A threonine on one strand of the target, a DUF3124 domain-containing protein from Algoriphagus, is the meeting point for a glutamine, an aspartate and a phenylalanine from the first helix of our 63-residue minibinder.

Target sequence: MIGKMITSPQKAIIGVFLLFSLSACSKEGIQVELAEIKNNLVLFAVENHTDQDIYSIEFEITYYSTDKSLLKIDTVAYSKTTDVSGNIFPFVKVGEETTITYSMPQETSSASARVLEFKTE

Starting binder: GSSQYYFSEHFQFYADRYFEVYRRIKRRGASAADVRRREEAKAIMRELYRRGESEKPVETFFN

Folding the sequences together gives this model.
Amino acid sequence: MIGKMITSPQKAIIGVFLLFSLSACSKEGIQVELAEIKNNLVLFAVENHTDQDIYSIEFEITYYSTDKSLLKIDTVAYSKTTDVSGNIFPFVKVGEETTITYSMPQETSSASARVLEFKTE
Amino acid sequence: GSSQYYFSEHFQFYADRYFEVYRRIKRRGASAADVRRREEAKAIMRELYRRGESEKPVETFFN
């Protein structure tokens, strides 16, 4: 039989923790944020909060005008880099941040990006 | 309407390296190594522009 104390502060704290944990853990573990708009470029900061190096990744970039009108949606992809010696470099190592840069349509006031998919090998 | 500037994937890689250092310098100030990395990336971007891998010269992006 469930008592009157089910709504105790402990349950509320656990509920808040679970929601925060789900929000952090249920995301792809890769965070992408607009860092700056400069000289017709958008600069995104990409943080790898997964437990593995990311070797390929695909983003959807959305550009907005001043009034929040949609200007354009682009799909862009990155893959691993191979040097002349055949060494393979990931897009971003575990626990690290990288910057990605794209030209933007004229009249762009803001932009966002989201991860469509990524591969750890 | 206006179009976006064309960048090759190769040019974009060095633009990414340039702006990563730019952001680090802006947040924390420049070390000598940071200045060298920034200028190396810029020099490569200029060479790639000469080869047609960017529609605009690098100065367009660095004001």

That threonine is T101. Every structure and binding outcome here is predicted by a model rather than measured.

## Trial 1: Position 56

Q: The binder's loop residue K56 has no steady target contact. How does K to M at position 56 compare with the starting design?

A: It probably outperforms it, and becomes the running best. M56 rests against target L41, suggesting that a nonpolar side chain helps cover this leucine.

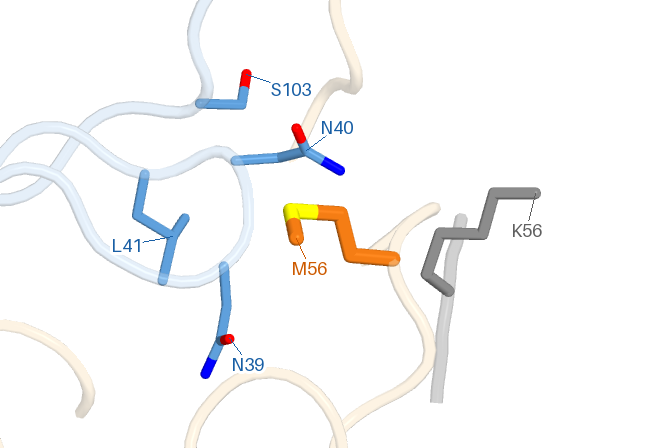
K to M at position 56, with the old side chain gray, the new one orange, and target N39, N40, L41 and S103 blue. Here and below, any dashes link polar atoms that lie close in one sampled model; only those that persist from model to model count as bonds in the text.

## Trial 2: Position 62

Q: Binder F62, in helix 3, also lacks a steady target contact. What does F to L at position 62 do to affinity?

A: It sharply reduces predicted affinity. L62 only grazes target N39. Its contacts don't explain the drop; perhaps the ring supports the binder's own fold.

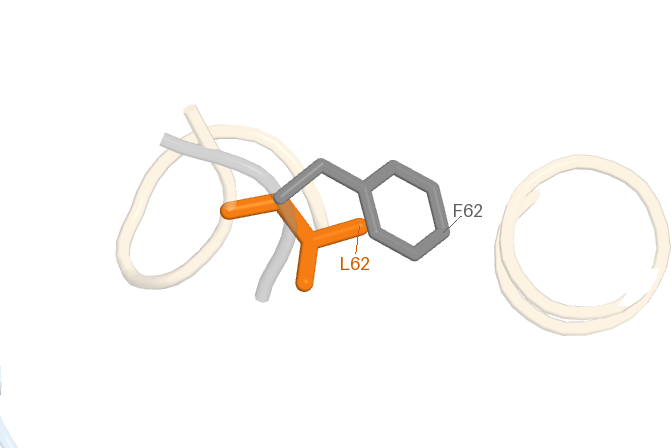
F to L at position 62, with no target residue near enough to draw.

## Trial 3: Position 7

Q: The binder's loop residue F7 lies against target L41, Y102 and S103. Can we order F to T at position 7 without worrying about losing binding?

A: No, predicted binding drops steeply. T7 holds no lasting contact, probably because it is too small and polar to fill the ring's place.

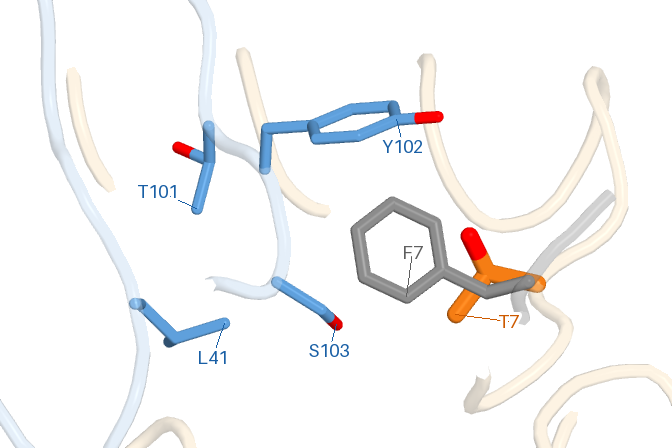
F to T at position 7, beside target L41, T101, Y102 and S103.

## Trial 4: Position 20

Q: Binder E20, in helix 1, only brushes target E97, T98 and T99. Would E to M at position 20 outcompete the running best?

A: No, it is expected to lose. M20 leans on target T98, but a greasy side chain may suit this polar stretch poorly.

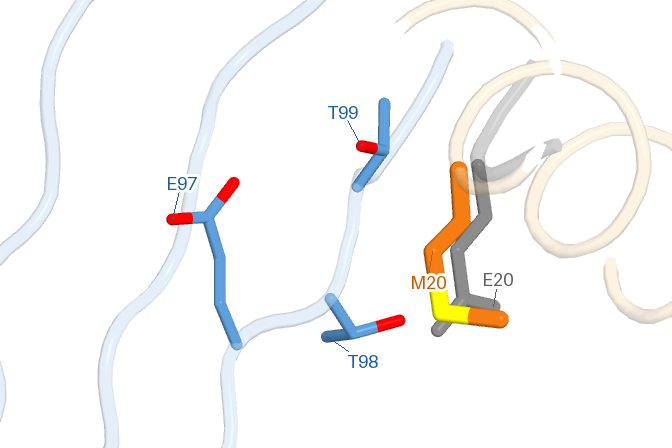
E to M at position 20, beside target E97, T98 and T99.

## Trial 5: Positions 7 and 9

Q: Binder F7 covers target L41, Y102 and S103, while E9 in helix 1 has no steady partner. Are F to M at position 7 and E to Y at position 9 likely to hurt the interaction?

A: Yes, the pair is predicted to hurt it. M7 keeps only target Y102, and Y9 skims target A77, Y78 and S79. Reduced packing at position 7 may be responsible, though neither mutation is tested alone.

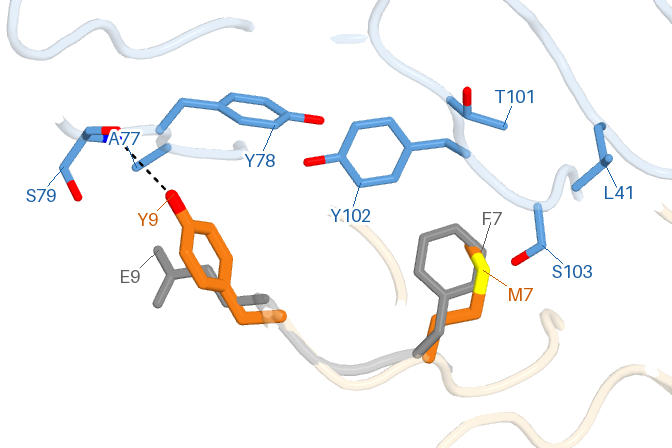
F to M at position 7 and E to Y at position 9, with target L41, Y78, Y102 and S103.

## Trial 6: Positions 14 and 23

Q: In helix 1, binder Y14 touches target V84 and hydrogen-bonds to its backbone. Binder R23 forms a salt bridge with target E97, hydrogen-bonds to T99 and touches A35. Do Y to Q at position 14 and R to K at position 23 leave binding better or worse?

A: Far worse, by prediction. The variant cannot be placed reliably on the target, so we have no contacts to apportion the blame.

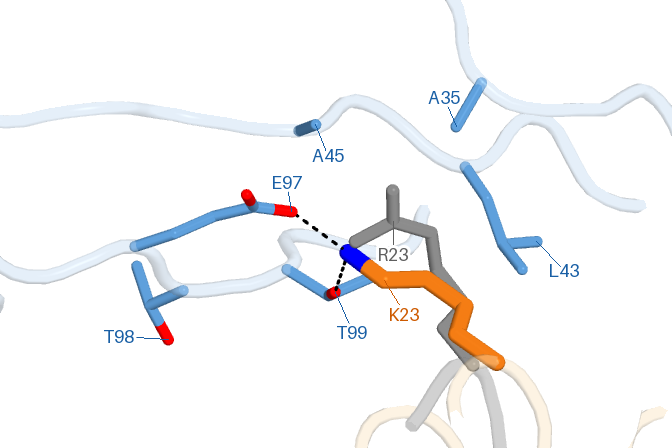
R to K at position 23, near target A35, E97 and T99.

## Trial 7: Positions 16 and 20

Q: In helix 1, binder D16 hydrogen-bonds to target T101 and lies against T99 and I100, while binder E20 makes only glancing contact. How do D to E at position 16 and E to D at position 20 compare with the running best?

A: Together they probably outperform it, and both are carried forward. E16 hydrogen-bonds to target Y78 and keeps the bond to the T101 backbone. D20 bonds to the backbone and side chain of target T99. Each acid's length may now fit better, but we cannot credit either alone.

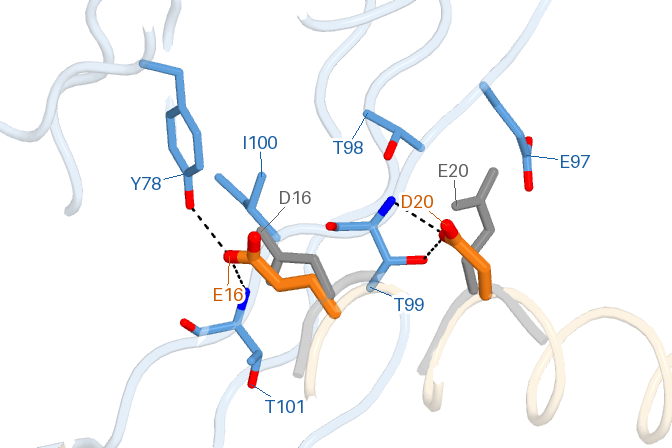
D to E at position 16 and E to D at position 20, with target Y78, T99, I100 and T101.

## Trial 8: Positions 19 and 60

Q: Binder F19, in helix 1, nestles among target K38, L41, L43, T99 and T101. Binder T60, in helix 3, holds target N39 through packing and a backbone hydrogen bond. What do F to K at position 19 and T to L at position 60 do to affinity?

A: They greatly reduce modelled affinity, and no dependable bound arrangement emerges. Putting a charge against leucines is a plausible cause, although position 60 may contribute.

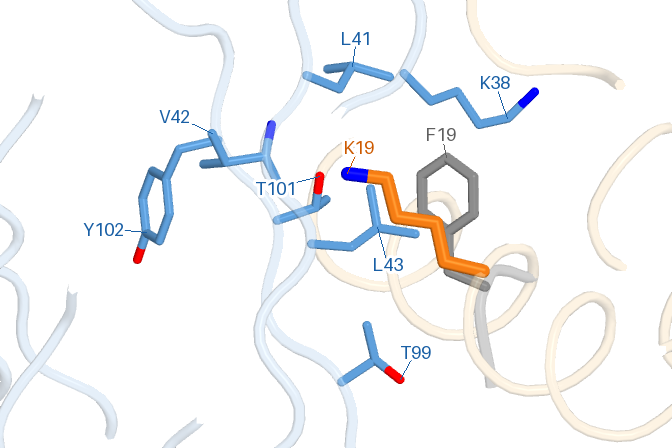
F to K at position 19, laid onto the earlier design's pose, with target K38, L41, L43 and T101.

## Trial 9: Positions 12 and 16

Q: Binder Q12 and E16, a helical turn apart, both hydrogen-bond to target Y78 and the T101 backbone, and Q12 also bonds to target Y102. Can we safely order Q to E at position 12 with E to Q at position 16?

A: No, binding is expected to fall a long way. E12 scarcely reaches the tyrosines, and Q16 turns to target F91 and T98. Net charge is unchanged, so the placement of acid and amide seems to matter.

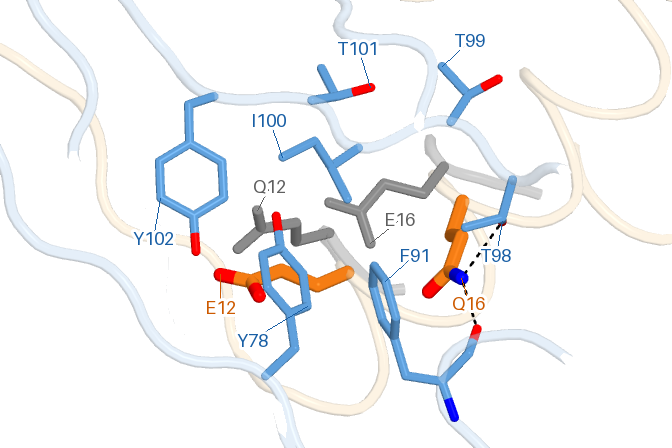
Q to E at position 12 and E to Q at position 16, with target Y78, F91, T98 and Y102.

## Trial 10: Position 17

Q: Binder R17, in helix 1, hydrogen-bonds to target T98. Would R to K at position 17 outcompete the running best?

A: No, it is predicted to lose badly. K17 finds no steady partner, which suggests that charge cannot replace arginine's reach and bonding geometry.

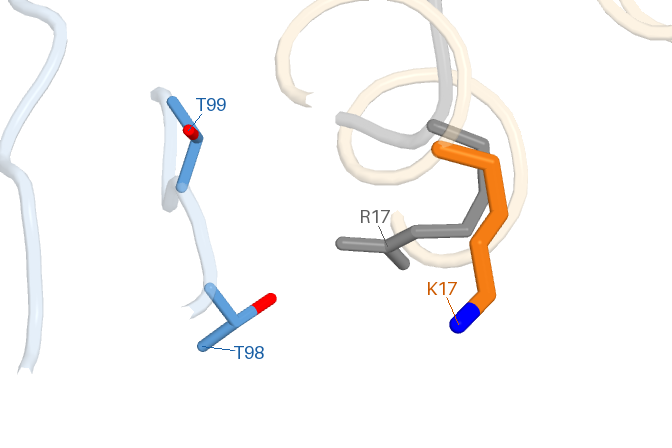
R to K at position 17, beside target T98 and T99.

## Trial 11: Position 61

Q: Binder F61, in helix 3, presses on target L41. Could you say whether F to Y at position 61 is likely to hurt the interaction?

A: Yes, it hurts the modelled interaction. The binder shifts, and Y61 makes a backbone hydrogen bond to target K38 in place of that packing. The added hydroxyl may be unwelcome beside the leucine.

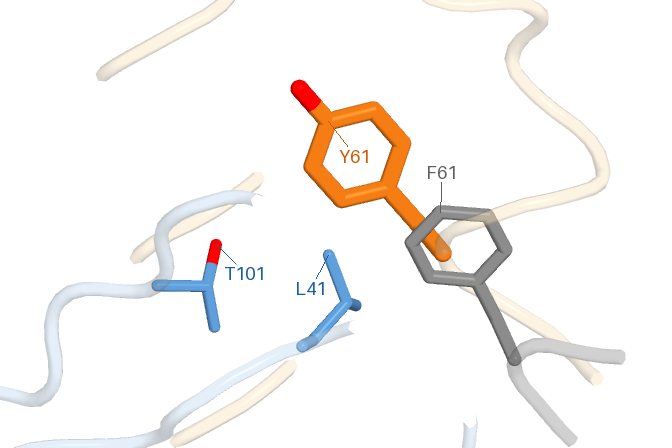
F to Y at position 61, with target L41 and T101.

## Trial 12: Position 16, arginine

Q: Binder E16 lies along target T99 to T101 and bonds to Y78. Does E to R at position 16 leave binding better or worse?

A: Much worse, as computed. R16 touches target F91, T99 and I100 but loses the hydrogen bonds, presumably because a donor has replaced an acceptor.

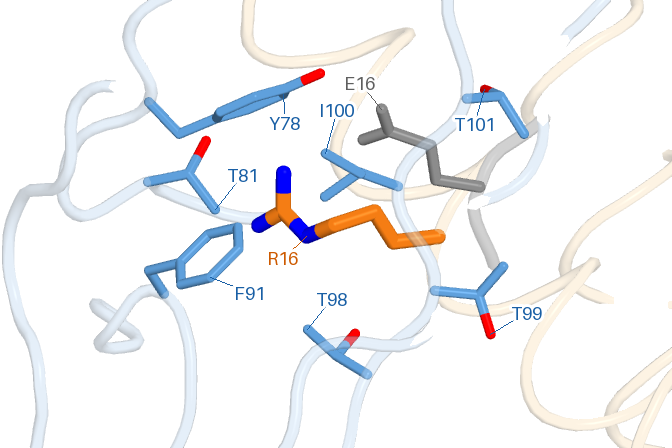
E to R at position 16, with target Y78, F91, T99, I100 and T101.

## Trial 13: Position 63

Q: The binder's terminal N63 lightly brushes target K38 and N39. How does N to Q at position 63 compare with the running best?

A: It probably matches it, and is not kept. Q63 bonds to target K38 through its own backbone, so the side chain may matter little.

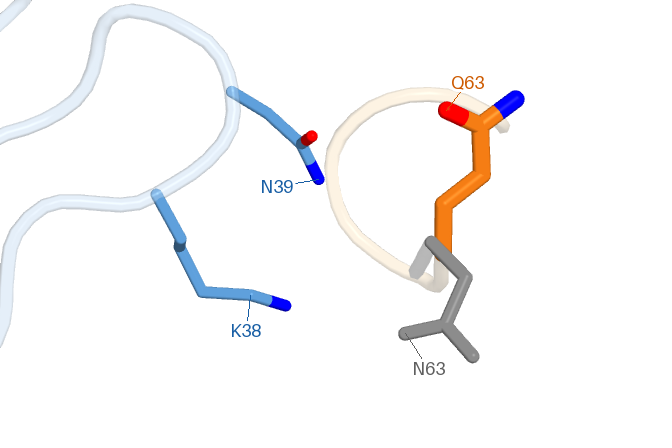
N to Q at position 63, beside target K38 and N39.

## Trial 14: Position 16, leucine

Q: Binder E16 both packs against and hydrogen-bonds to target Y78 and T101. What does E to L at position 16 do to affinity?

A: It cuts predicted affinity severely. The binder moves, and L16 settles on target F91. Nonpolar contact apparently cannot replace the acid's bonds.

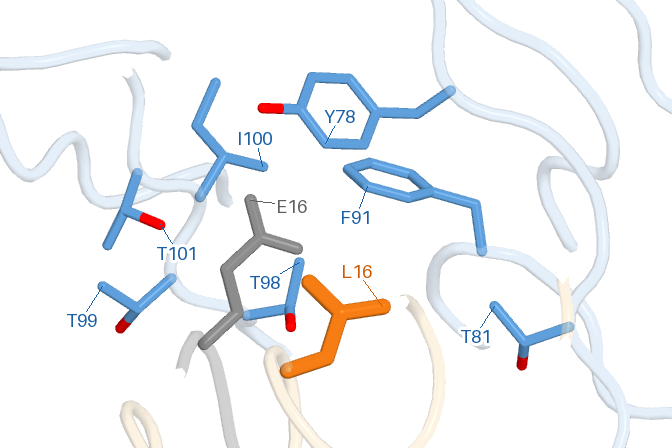
E to L at position 16, with target Y78, F91 and T101.

## Trial 15: Positions 16 and 23

Q: Binder E16 bonds to target Y78 and T101, and binder R23 to target E97 and T99. Can we order E to M at position 16 with R to T at position 23 and keep our binding?

A: No, a large loss is predicted. M16 lies against target F91 and T98, while T23 hardly reaches target T99. Both lose polar bonds, so either could be responsible.

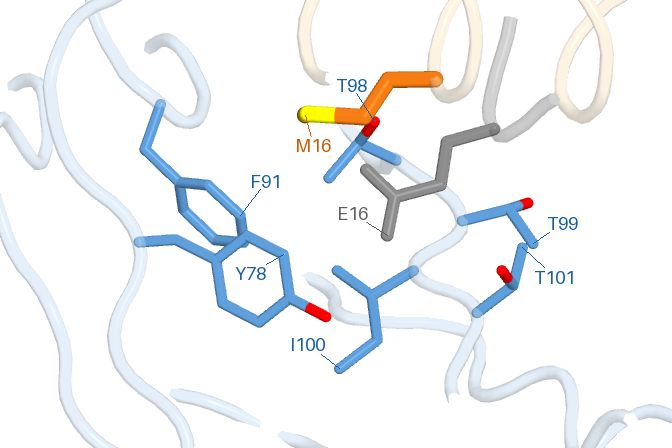
E to M at position 16, with target Y78, F91, T98 and T101.

## Trial 16: Position 20, alanine

Q: Binder D20 hydrogen-bonds to target T99. Would D to A at position 20 outcompete the running best?

A: No, it is expected to lose by a wide margin. A20 only grazes T99, and its methyl group cannot make those bonds, which likely explains the loss.

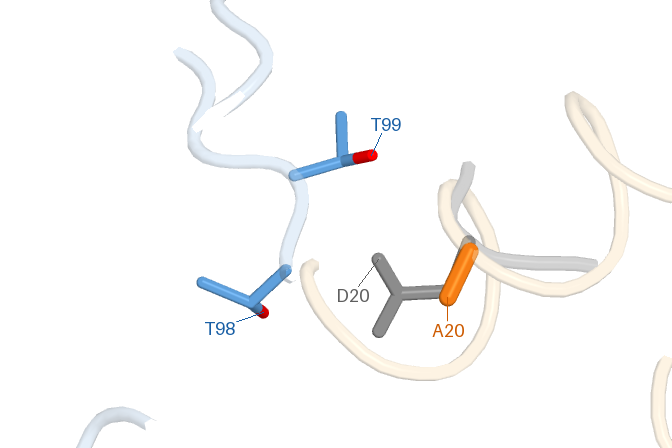
D to A at position 20, beside target T98 and T99.

## What this target wants

The overall best comes from trial 7. It carries M56, E16 and D20, and is predicted to bind far better than the start, with a confidently modelled interface.

Final binder: GSSQYYFSEHFQFYAERYFDVYRRIKRRGASAADVRRREEAKAIMRELYRRGESEMPVETFFN

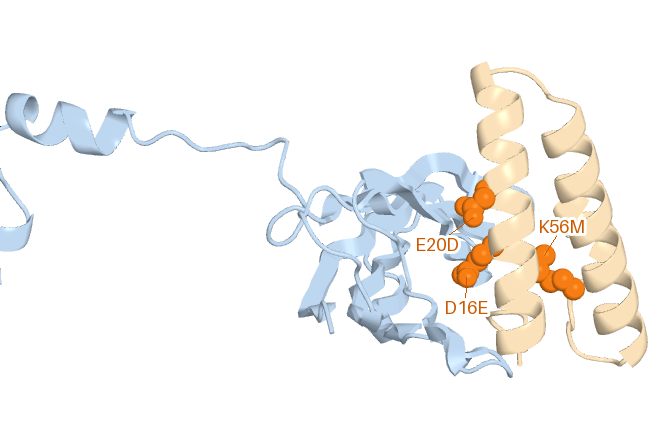
The whole final complex, with the target pale blue, the binder pale orange and side chains that differ from the start as orange spheres.

The predictions favor precise hydrogen bonding from helix 1 to target Y78 and the strand from E97 to Y102: glutamine at binder position 12, glutamate at 16, arginine at 17 and aspartate at 20. Binder R23 and R27 pair with target E97, and binder K26 with target E36, though no trial isolates these or Q12.

They also favor nonpolar cover for target L41, from binder F7, F19, M56 and F61, and keeping binder F62 despite its lack of steady contact. They disfavor positive or nonpolar side chains at 16, nonpolar ones at 20, a small polar one at 7, and even such mild substitutions as lysine at 17 or tyrosine at 61.